Scientist: The target is the thioredoxin-like protein Clot from Oryza sativa subsp. japonica.

Target sequence: MTVEKVDATVADFDAHFDKLFAAGDDAEGKVKLLLFLADRDASSNQTWCPDCNVAEPVIYDRVEAAAKGKEKDVVLLRAYVGDKPTWRDPAHPWRADPRFRLTGVPTLIRWENGAAAARLGDDEAHLADKVDAVVNAAN

Starting binder: QNFWERLDRLFPEFYRLRSRMREGATPEERRRFEEVKEELYRLTRENRRYIGEERYRRSLAVLDYPGQ

This is the structural model for those sequences.
């Protein structure tokens, strides 16, 4: 019962994703989560996106609670989309990526069987009950 | 105490209505969005000492953010 947090940028995301979320490496009972976030300002350690700043503490609290219950190991890949101009570019690679087709940050995705099994967008990722449903999903 | 309950109801409505603004809100939804925003500003400012500085700052930043 552990939480493995890995941080990625657009440049190294595929390397981390392929390693952590490999198709033949689906350990039973392991929860695989993707969290897409706005980049952090080094001076404040907050992201440029207020929705991300509100959602993050909720998400981490619920993920830690699930791991502490001894029921699940969790892999949390935090994927930083870039600064605001980079993210706002319609050509941003994760907006077009058929795996994710992102429309906003924060976005929390539970990854199962090579696909997005559950998803919370910027309008829900701050809701503790919704995060619990994603982390604890059995479907 | 009572203000926490209002915040917990109004912030989800704020987020939902903000989403509708991006998708094409009705005039009623636009009026409601401004009402919800104004009430959230008031509740947040009036209750700053109970909310705490960090949550106060984050809440105001969310209310000022157009989204996307």
């Amino acid at each position: 019962m552990t939480v493995e947090k890995v941080d990625a940028t657009v440049a190294d995301f595929d390397a981390h994703f392929d390693k952590l979320f490999a198709a033949g490496d689906d350990a039973e009972g392991k929860v695989k989560l993707l969290l897409f976030l706005a980049d952090r300002d080094a001076s404040s350690n907050q992201t440029w996106c207020p929705d991300c700043n509100v959602a993050e503490p909720v998400i981490y609290d619920r993920v830690e609670a699930a791991a502490k219950g001894k029921e699940k190991d969790v892999v949390l890949l935090r994927a930083y989309v870039g600064d605001k101009p980079t993210w706002r570019d319609p050509a941003h690679p994760w907006r077009a990526d058929p795996r994710f087709r992102l429309t906003g940050v924060p976005t929390l995705i539970r990854w199962e069987n090579g696909a997005a099994a559950a998803r919370l967008g910027d309008d829900e990722a701050h809701l503790a009950d919704k995060v619990d449903a994603v982390v604890n999903a059995a479907n | 105490q009572n203000f926490w309950e209002r915040l917990d109801r109004l912030f989800p409505e704020f987020y939902r209505l903000r989403s509708r603004m991006r998708e094409g809100a009705t005039p009623e939804e636009r009026r409601r969005f401004e009402e919800v925003k104004e009430e959230l500003y008031r509740l947040t400012r009036e209750n700053r000492r109970y909310i705490g500085e960090e949550r106060y700052r984050r809440s105001l930043a969310v209310l000022d953010y157009p989204g996307q």

Colleague: Every structure and binding outcome here comes from computation, not experiment.

Scientist: Does V62H+G67E make a better binder?

Colleague: No, a far poorer one is predicted. The binder's Val62 rests on the target's Pro50 and Val54, and its Gly67 backbone hydrogen-bonds to target Arg88. The candidate has no reliable pose, and neither mutation can be blamed alone.

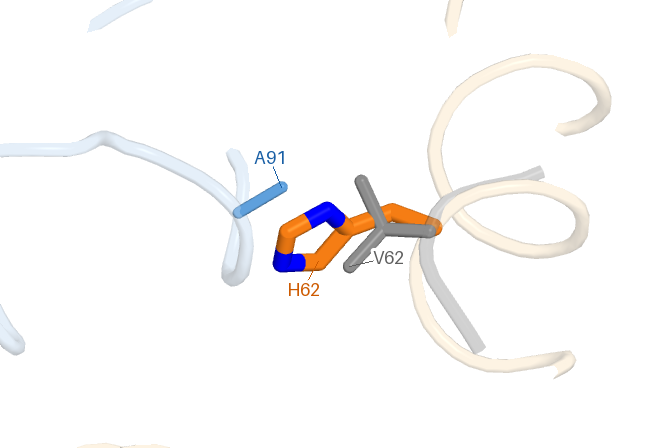
V62H near target Ala91, with the old binder overlaid on the new pose (old side chain gray, new orange, target residues blue). In every panel, a dashed line is a polar contact in that particular model; the text goes by what most predictions agree on, which may be fewer bonds.

Scientist: How does Y15N alter the interaction?

Colleague: The modelled interaction is greatly diminished. Tyr15, in the binder's first helix, lies against target Asp123 and His126. Small, polar asparagine may cover too little of that surface, though the resulting pose is too uncertain to tell.

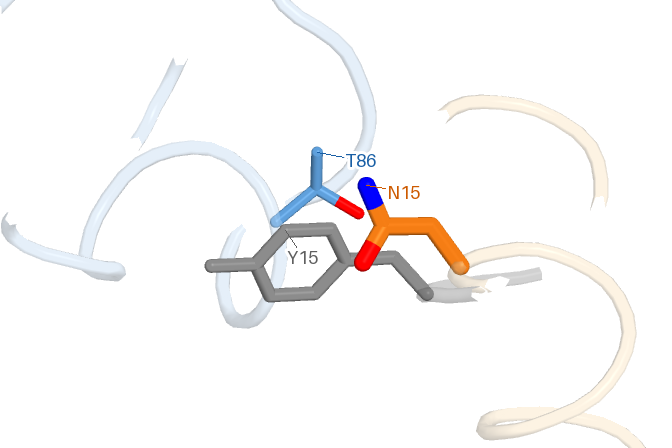
Y15N near target Thr86, with the old binder overlaid on the new pose.

Scientist: Is A61Y an upgrade or a downgrade?

Colleague: A large predicted downgrade. Ala61, in the binder's third helix, touches target Pro50. With tyrosine there is no convincing placement, perhaps because the ring lacks room.

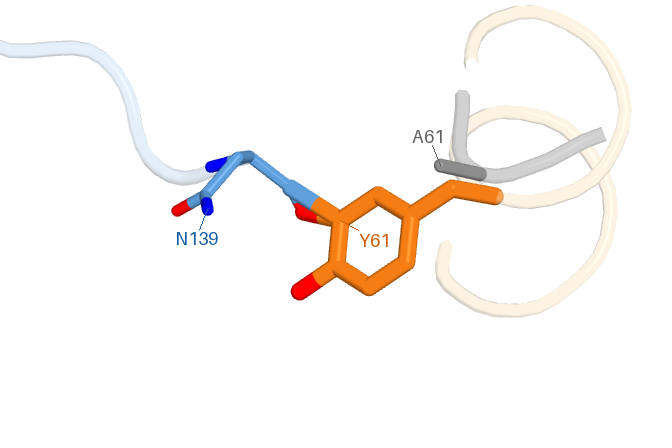
A61Y near target Asn139, with the old binder overlaid on the new pose.

Scientist: Weaker or stronger with V62L?

Colleague: Neither, as predicted, so valine stays. Leucine keeps target Pro50 and trades Val54 for Asp51. The binder's Arg18 and Ser19 gain bonds to target Asp123, while its Gly67 loses the bond to target Arg88.

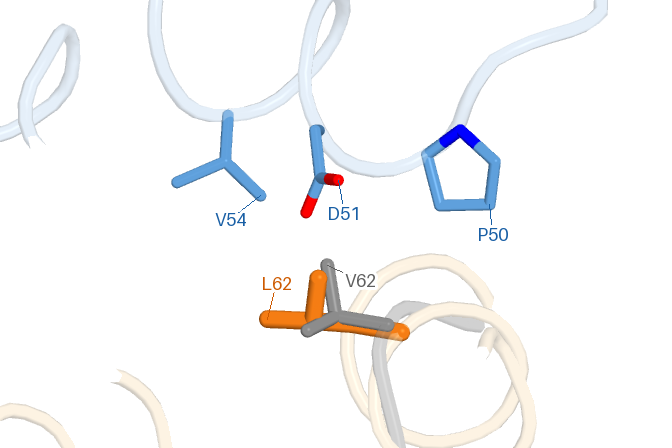
V62L with target Pro50, Asp51 and Val54.

Scientist: Is Y15T+S19H better than the baseline?

Colleague: Yes, it is predicted to bind better and becomes the baseline. Binder Thr15 meets target Asp122 and Asp123, while binder His19 has no lasting contact. The binder's Leu7 and Phe11 now reach target Leu127 and His126, although its Arg22 loses a salt bridge to target Asp122. Threonine may let the helix settle differently, but the mutations come together.

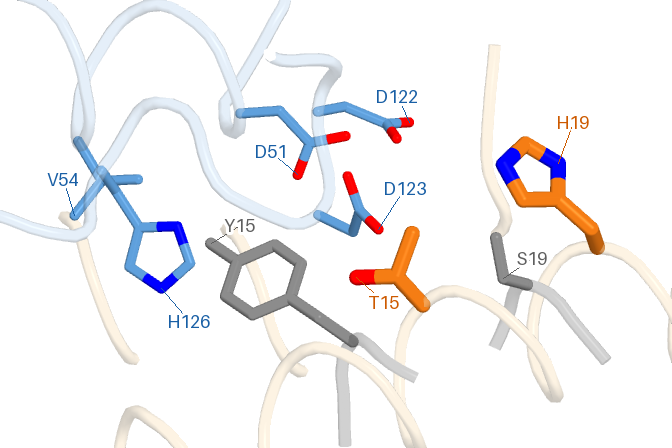
Y15T+S19H with target Asp122, Asp123 and His126.

Scientist: What does Q68W do to the interaction?

Colleague: It diminishes it in the model. The binder's terminal Gln68 hydrogen-bonds to target Trp87, Asp122 and the Val105 backbone. Tryptophan contacts only target Arg88, presumably because it cannot replace an amide that both donates and accepts hydrogen bonds.

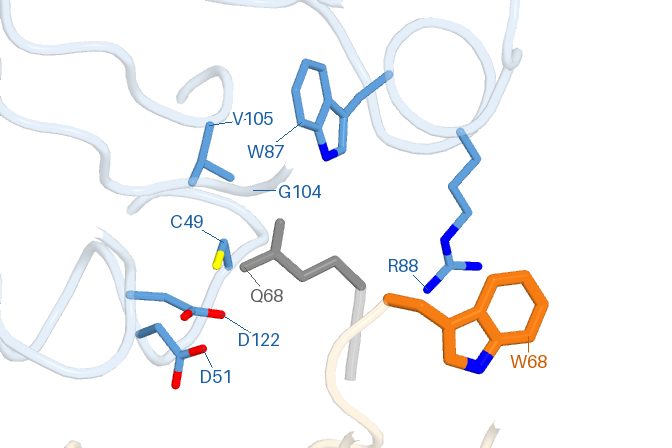
Q68W with target Trp87, Arg88, Val105 and Asp122.

Scientist: Upgrade or downgrade with R58Q+Q68E?

Colleague: A steep computed downgrade, with no trustworthy pose. In the baseline, binder Arg58 bonds to the backbone of target Asn53. Glutamate at 68 gives up glutamine's side-chain donor and might repel target Asp122, but either mutation could be responsible.

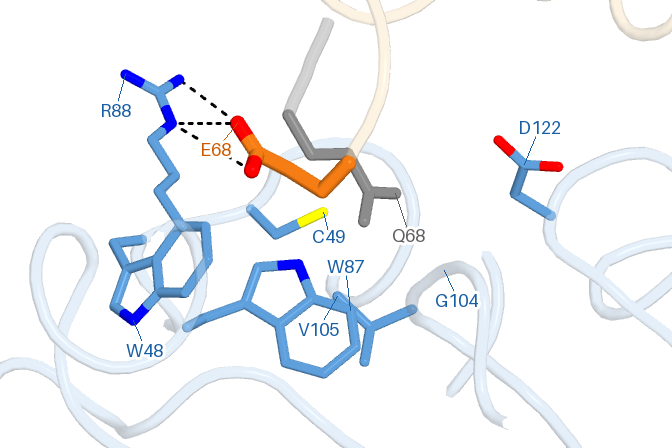
Q68E with target Trp87, Arg88, Val105 and Asp122.

Scientist: Is binding weaker or stronger with D8M?

Colleague: Predicted binding is about level, so the mutation is dropped. Binder Asp8 sits near the like-charged target Asp129. Methionine removes that pairing and touches target Leu127, yet these apparent gains bring no clear benefit.

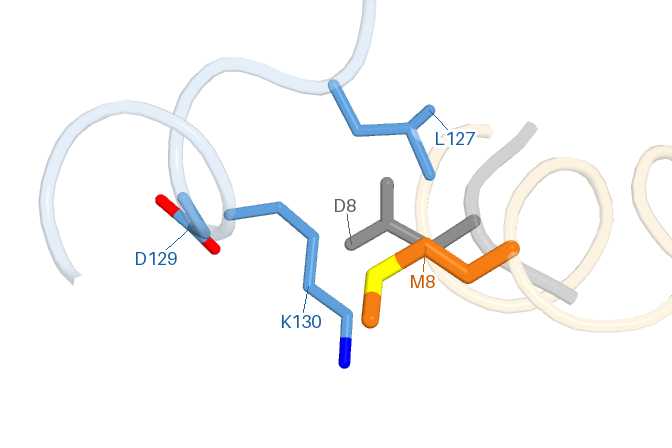
D8M with target Leu127, Asp129 and Lys130.

Scientist: Does D8E give a better binder?

Colleague: Yes, by prediction, and it joins the baseline. The longer glutamate reaches target Leu127 while remaining near Asp129, and binder Arg22 no longer sits by target Arg88. Methionine also reaches that leucine, so this contact alone cannot explain the gain.

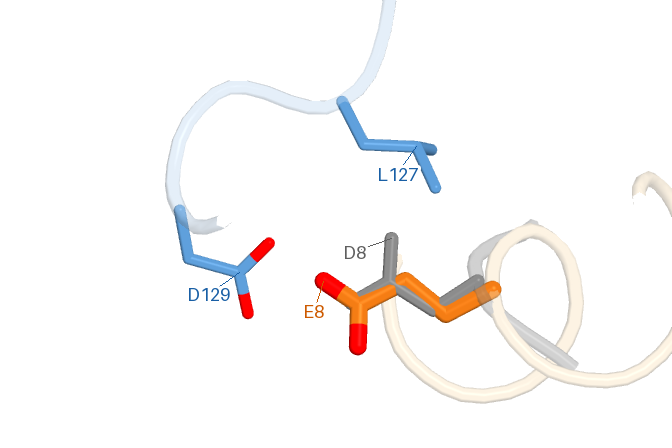
D8E with target Leu127 and Asp129.

Scientist: How does T15Y change the interaction?

Colleague: The predicted interaction is diminished. Tyrosine regains target His126, but the binder shifts and its Leu7 and Glu8 leave target Leu127. With binder His19 unchanged, this suggests that threonine itself matters.

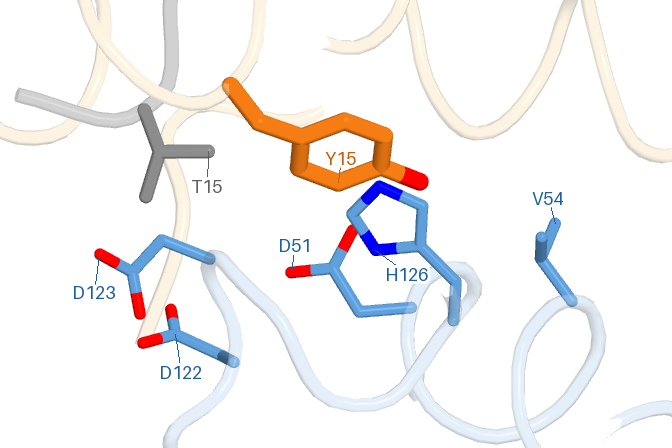
T15Y with target Asp122, Asp123 and His126.

Scientist: Is V62I a step up or down?

Colleague: A long step down in the prediction, with no dependable pose. Valine fits against target Pro50 and Val54. Leucine is tolerated in the starting binder, so isoleucine's shape may matter more than its size.

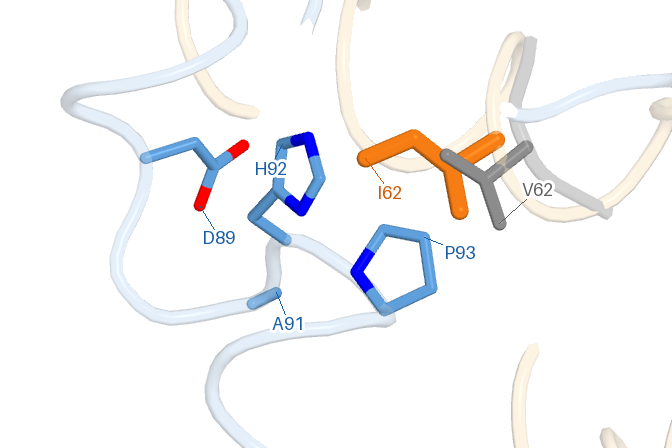
V62I near target Asp89, Ala91, His92 and Pro93, with the old binder overlaid on the new pose.

Scientist: Weaker or stronger with Q68L?

Colleague: Much weaker, as modelled. The backbone bond to target Arg88 survives, but those to target Val105 and Asp122 vanish. Leucine's hydrocarbon side chain apparently cannot satisfy this polar site.

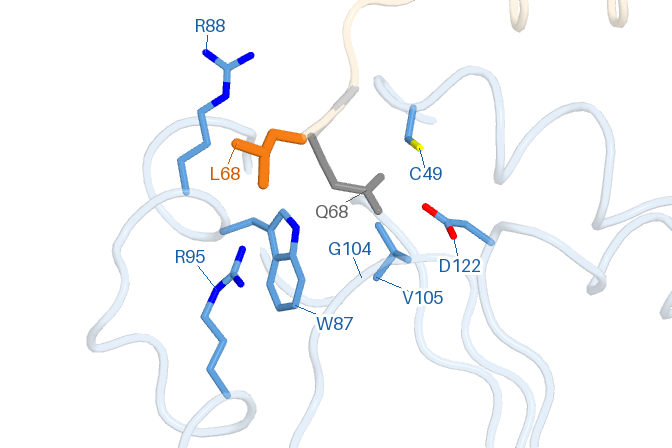
Q68L with target Arg88, Gly104, Val105 and Asp122.

Scientist: Does R57Y+V62F improve on the baseline?

Colleague: No, it is predicted to bind far more poorly and cannot be placed with confidence. Binder Arg57 only grazes target Gln46, whereas binder Val62 sits against target Pro50 and Val54. Crowding by phenylalanine is plausible, but its effect isn't isolated.

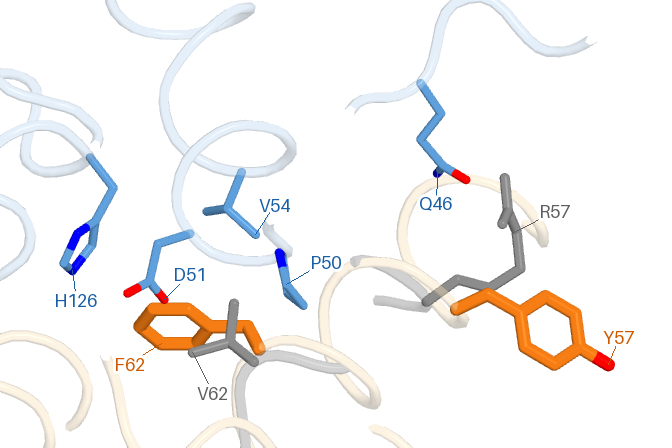
R57Y+V62F with target Gln46, Pro50 and Val54.

Scientist: How does R58M affect the interaction?

Colleague: The computed interaction is diminished. Methionine still lies against target Asn53 and Val54 but loses arginine's hydrogen bond to the Asn53 backbone. Binder Arg18 also loses its salt bridge to target Asp122.

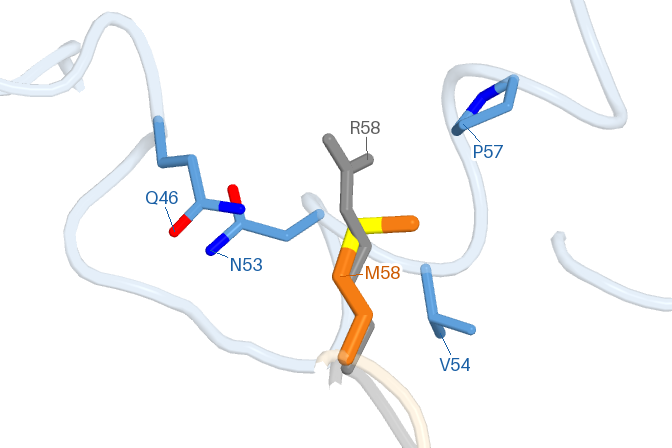
R58M with target Asn53 and Val54.

Scientist: Is R58L an upgrade or a downgrade?

Colleague: A predicted upgrade, and the new baseline. Leucine also covers target Asn53 and Val54 without that hydrogen bond, so the bond seems dispensable and leucine's shape may simply fit better. Binder Gln68 additionally touches target Cys49 and bonds to Asp51.

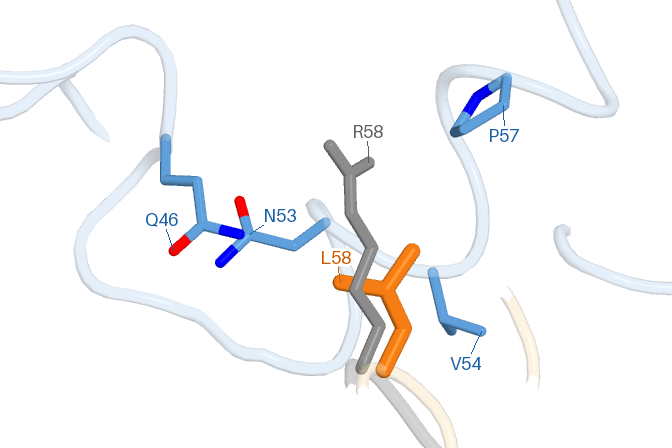
R58L with target Asn53 and Val54.

Scientist: Weaker or stronger with A61D+Y65W?

Colleague: Far weaker in the model. Tyr65, in the binder's closing loop, covers target Cys49, Pro50 and Asp51. Tryptophan trades Asp51 for target Trp48 and Lys84, while binder Asp61 presses on target Pro50. The binder moves and its Leu7 and Glu8 lose target Leu127, though which mutation causes this is unclear.

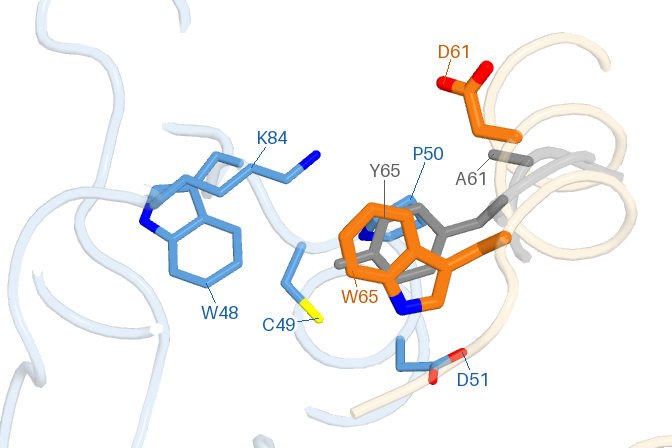
A61D+Y65W with target Trp48, Cys49, Pro50, Asp51 and Lys84.

Scientist: Is the L58I candidate a better binder?

Colleague: No, it is expected to be far poorer. Isoleucine still touches target Asn53 and Val54, but binder Gln68 loses target Cys49 and Asp51, and binder Arg55 loses its bond to target His126. A new salt bridge from binder Glu8 to target Lys130 doesn't compensate. Branching nearer the backbone may disturb how the helix sits.

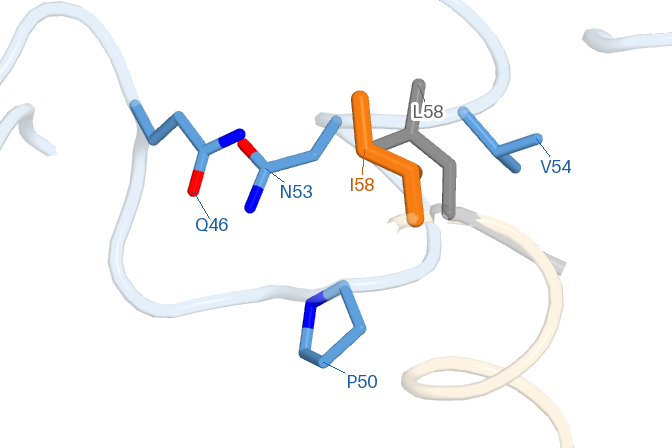
L58I with target Asn53 and Val54.

Scientist: How does T15Y+L58I alter the interaction?

Colleague: It sharply diminishes the predicted interaction. Tyrosine adds target His126, isoleucine swaps target Val54 for Gln46, and the pose shifts, taking binder Leu7 and Glu8 off target Leu127. Each mutation also fares poorly alone.

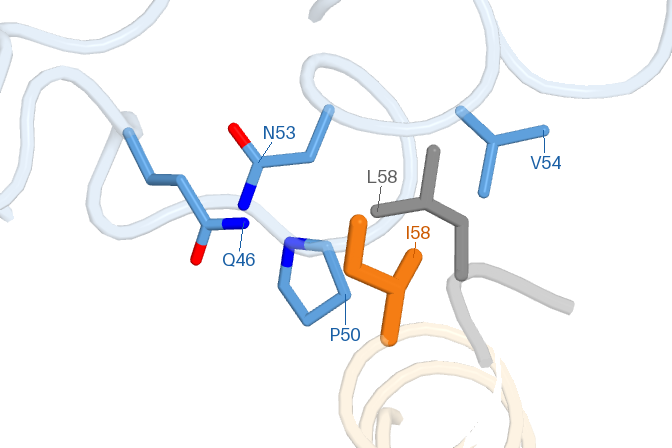
L58I with target Gln46, Asn53 and Val54.

Scientist: And T15Y alone on this baseline, weaker or stronger?

Colleague: Weaker, by prediction. Tyrosine contacts target His126 in place of Asp123. Binder Arg22 regains its salt bridge to target Asp122, but again the pose shifts and binder Leu7 and Glu8 lose target Leu127.

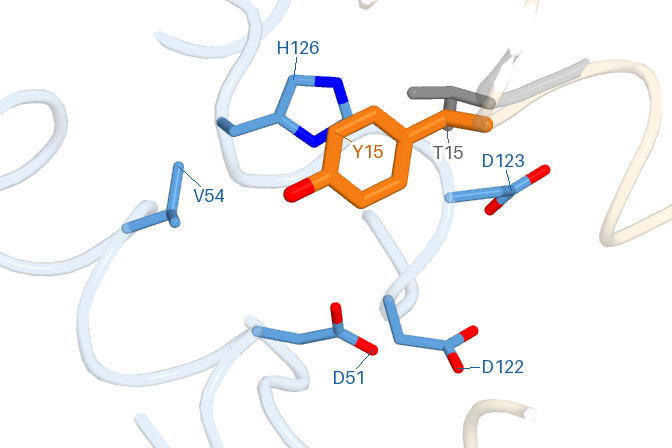
T15Y with target Asp122, Asp123 and His126, the old binder overlaid on the new pose.

Scientist: Which design is best overall?

Colleague: The one carrying D8E+Y15T+S19H+R58L. It is predicted to bind far better than the start, with moderate confidence in its interface.

Final sequence: QNFWERLERLFPEFTRLRHRMREGATPEERRRFEEVKEELYRLTRENRRYIGEERYRLSLAVLDYPGQ

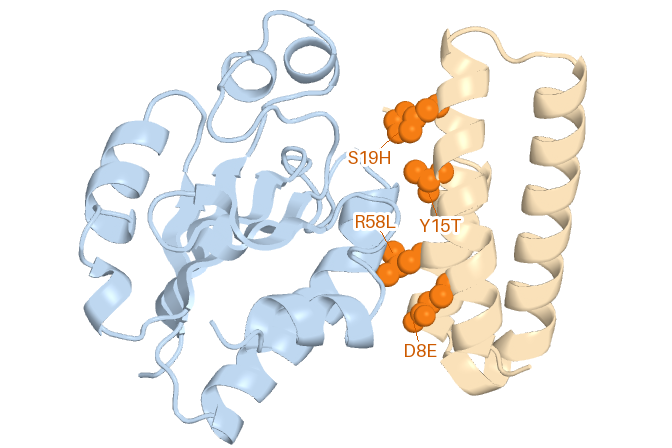
The final complex, target pale blue and binder pale orange, with side chains that differ from the start as orange spheres.

Scientist: What does this target want from a binder?

Colleague: In the binder's first helix, the predictions favor Leu7 and Glu8 against target Leu127, Phe11 against target His126, and compact Thr15 against target Asp123. The binder's positive Arg18 pairs with target Asp51 and Asp122, though it is never varied, nor are Leu7 and Phe11.

Further along, they favor aliphatic side chains of particular shapes: leucine at 58 on target Asn53 and Val54, and valine, or perhaps leucine, at 62 on target Pro50. The binder's tail keeps Tyr65 over that proline, the Gly67 backbone bonded to target Arg88, and the Gln68 amide bonded to target Asp51, Val105 and Asp122.

They disfavor isoleucine at 58 or 62, methionine at 58, tyrosine at 61, asparagine or tyrosine at 15, and hydrophobic replacements at 68.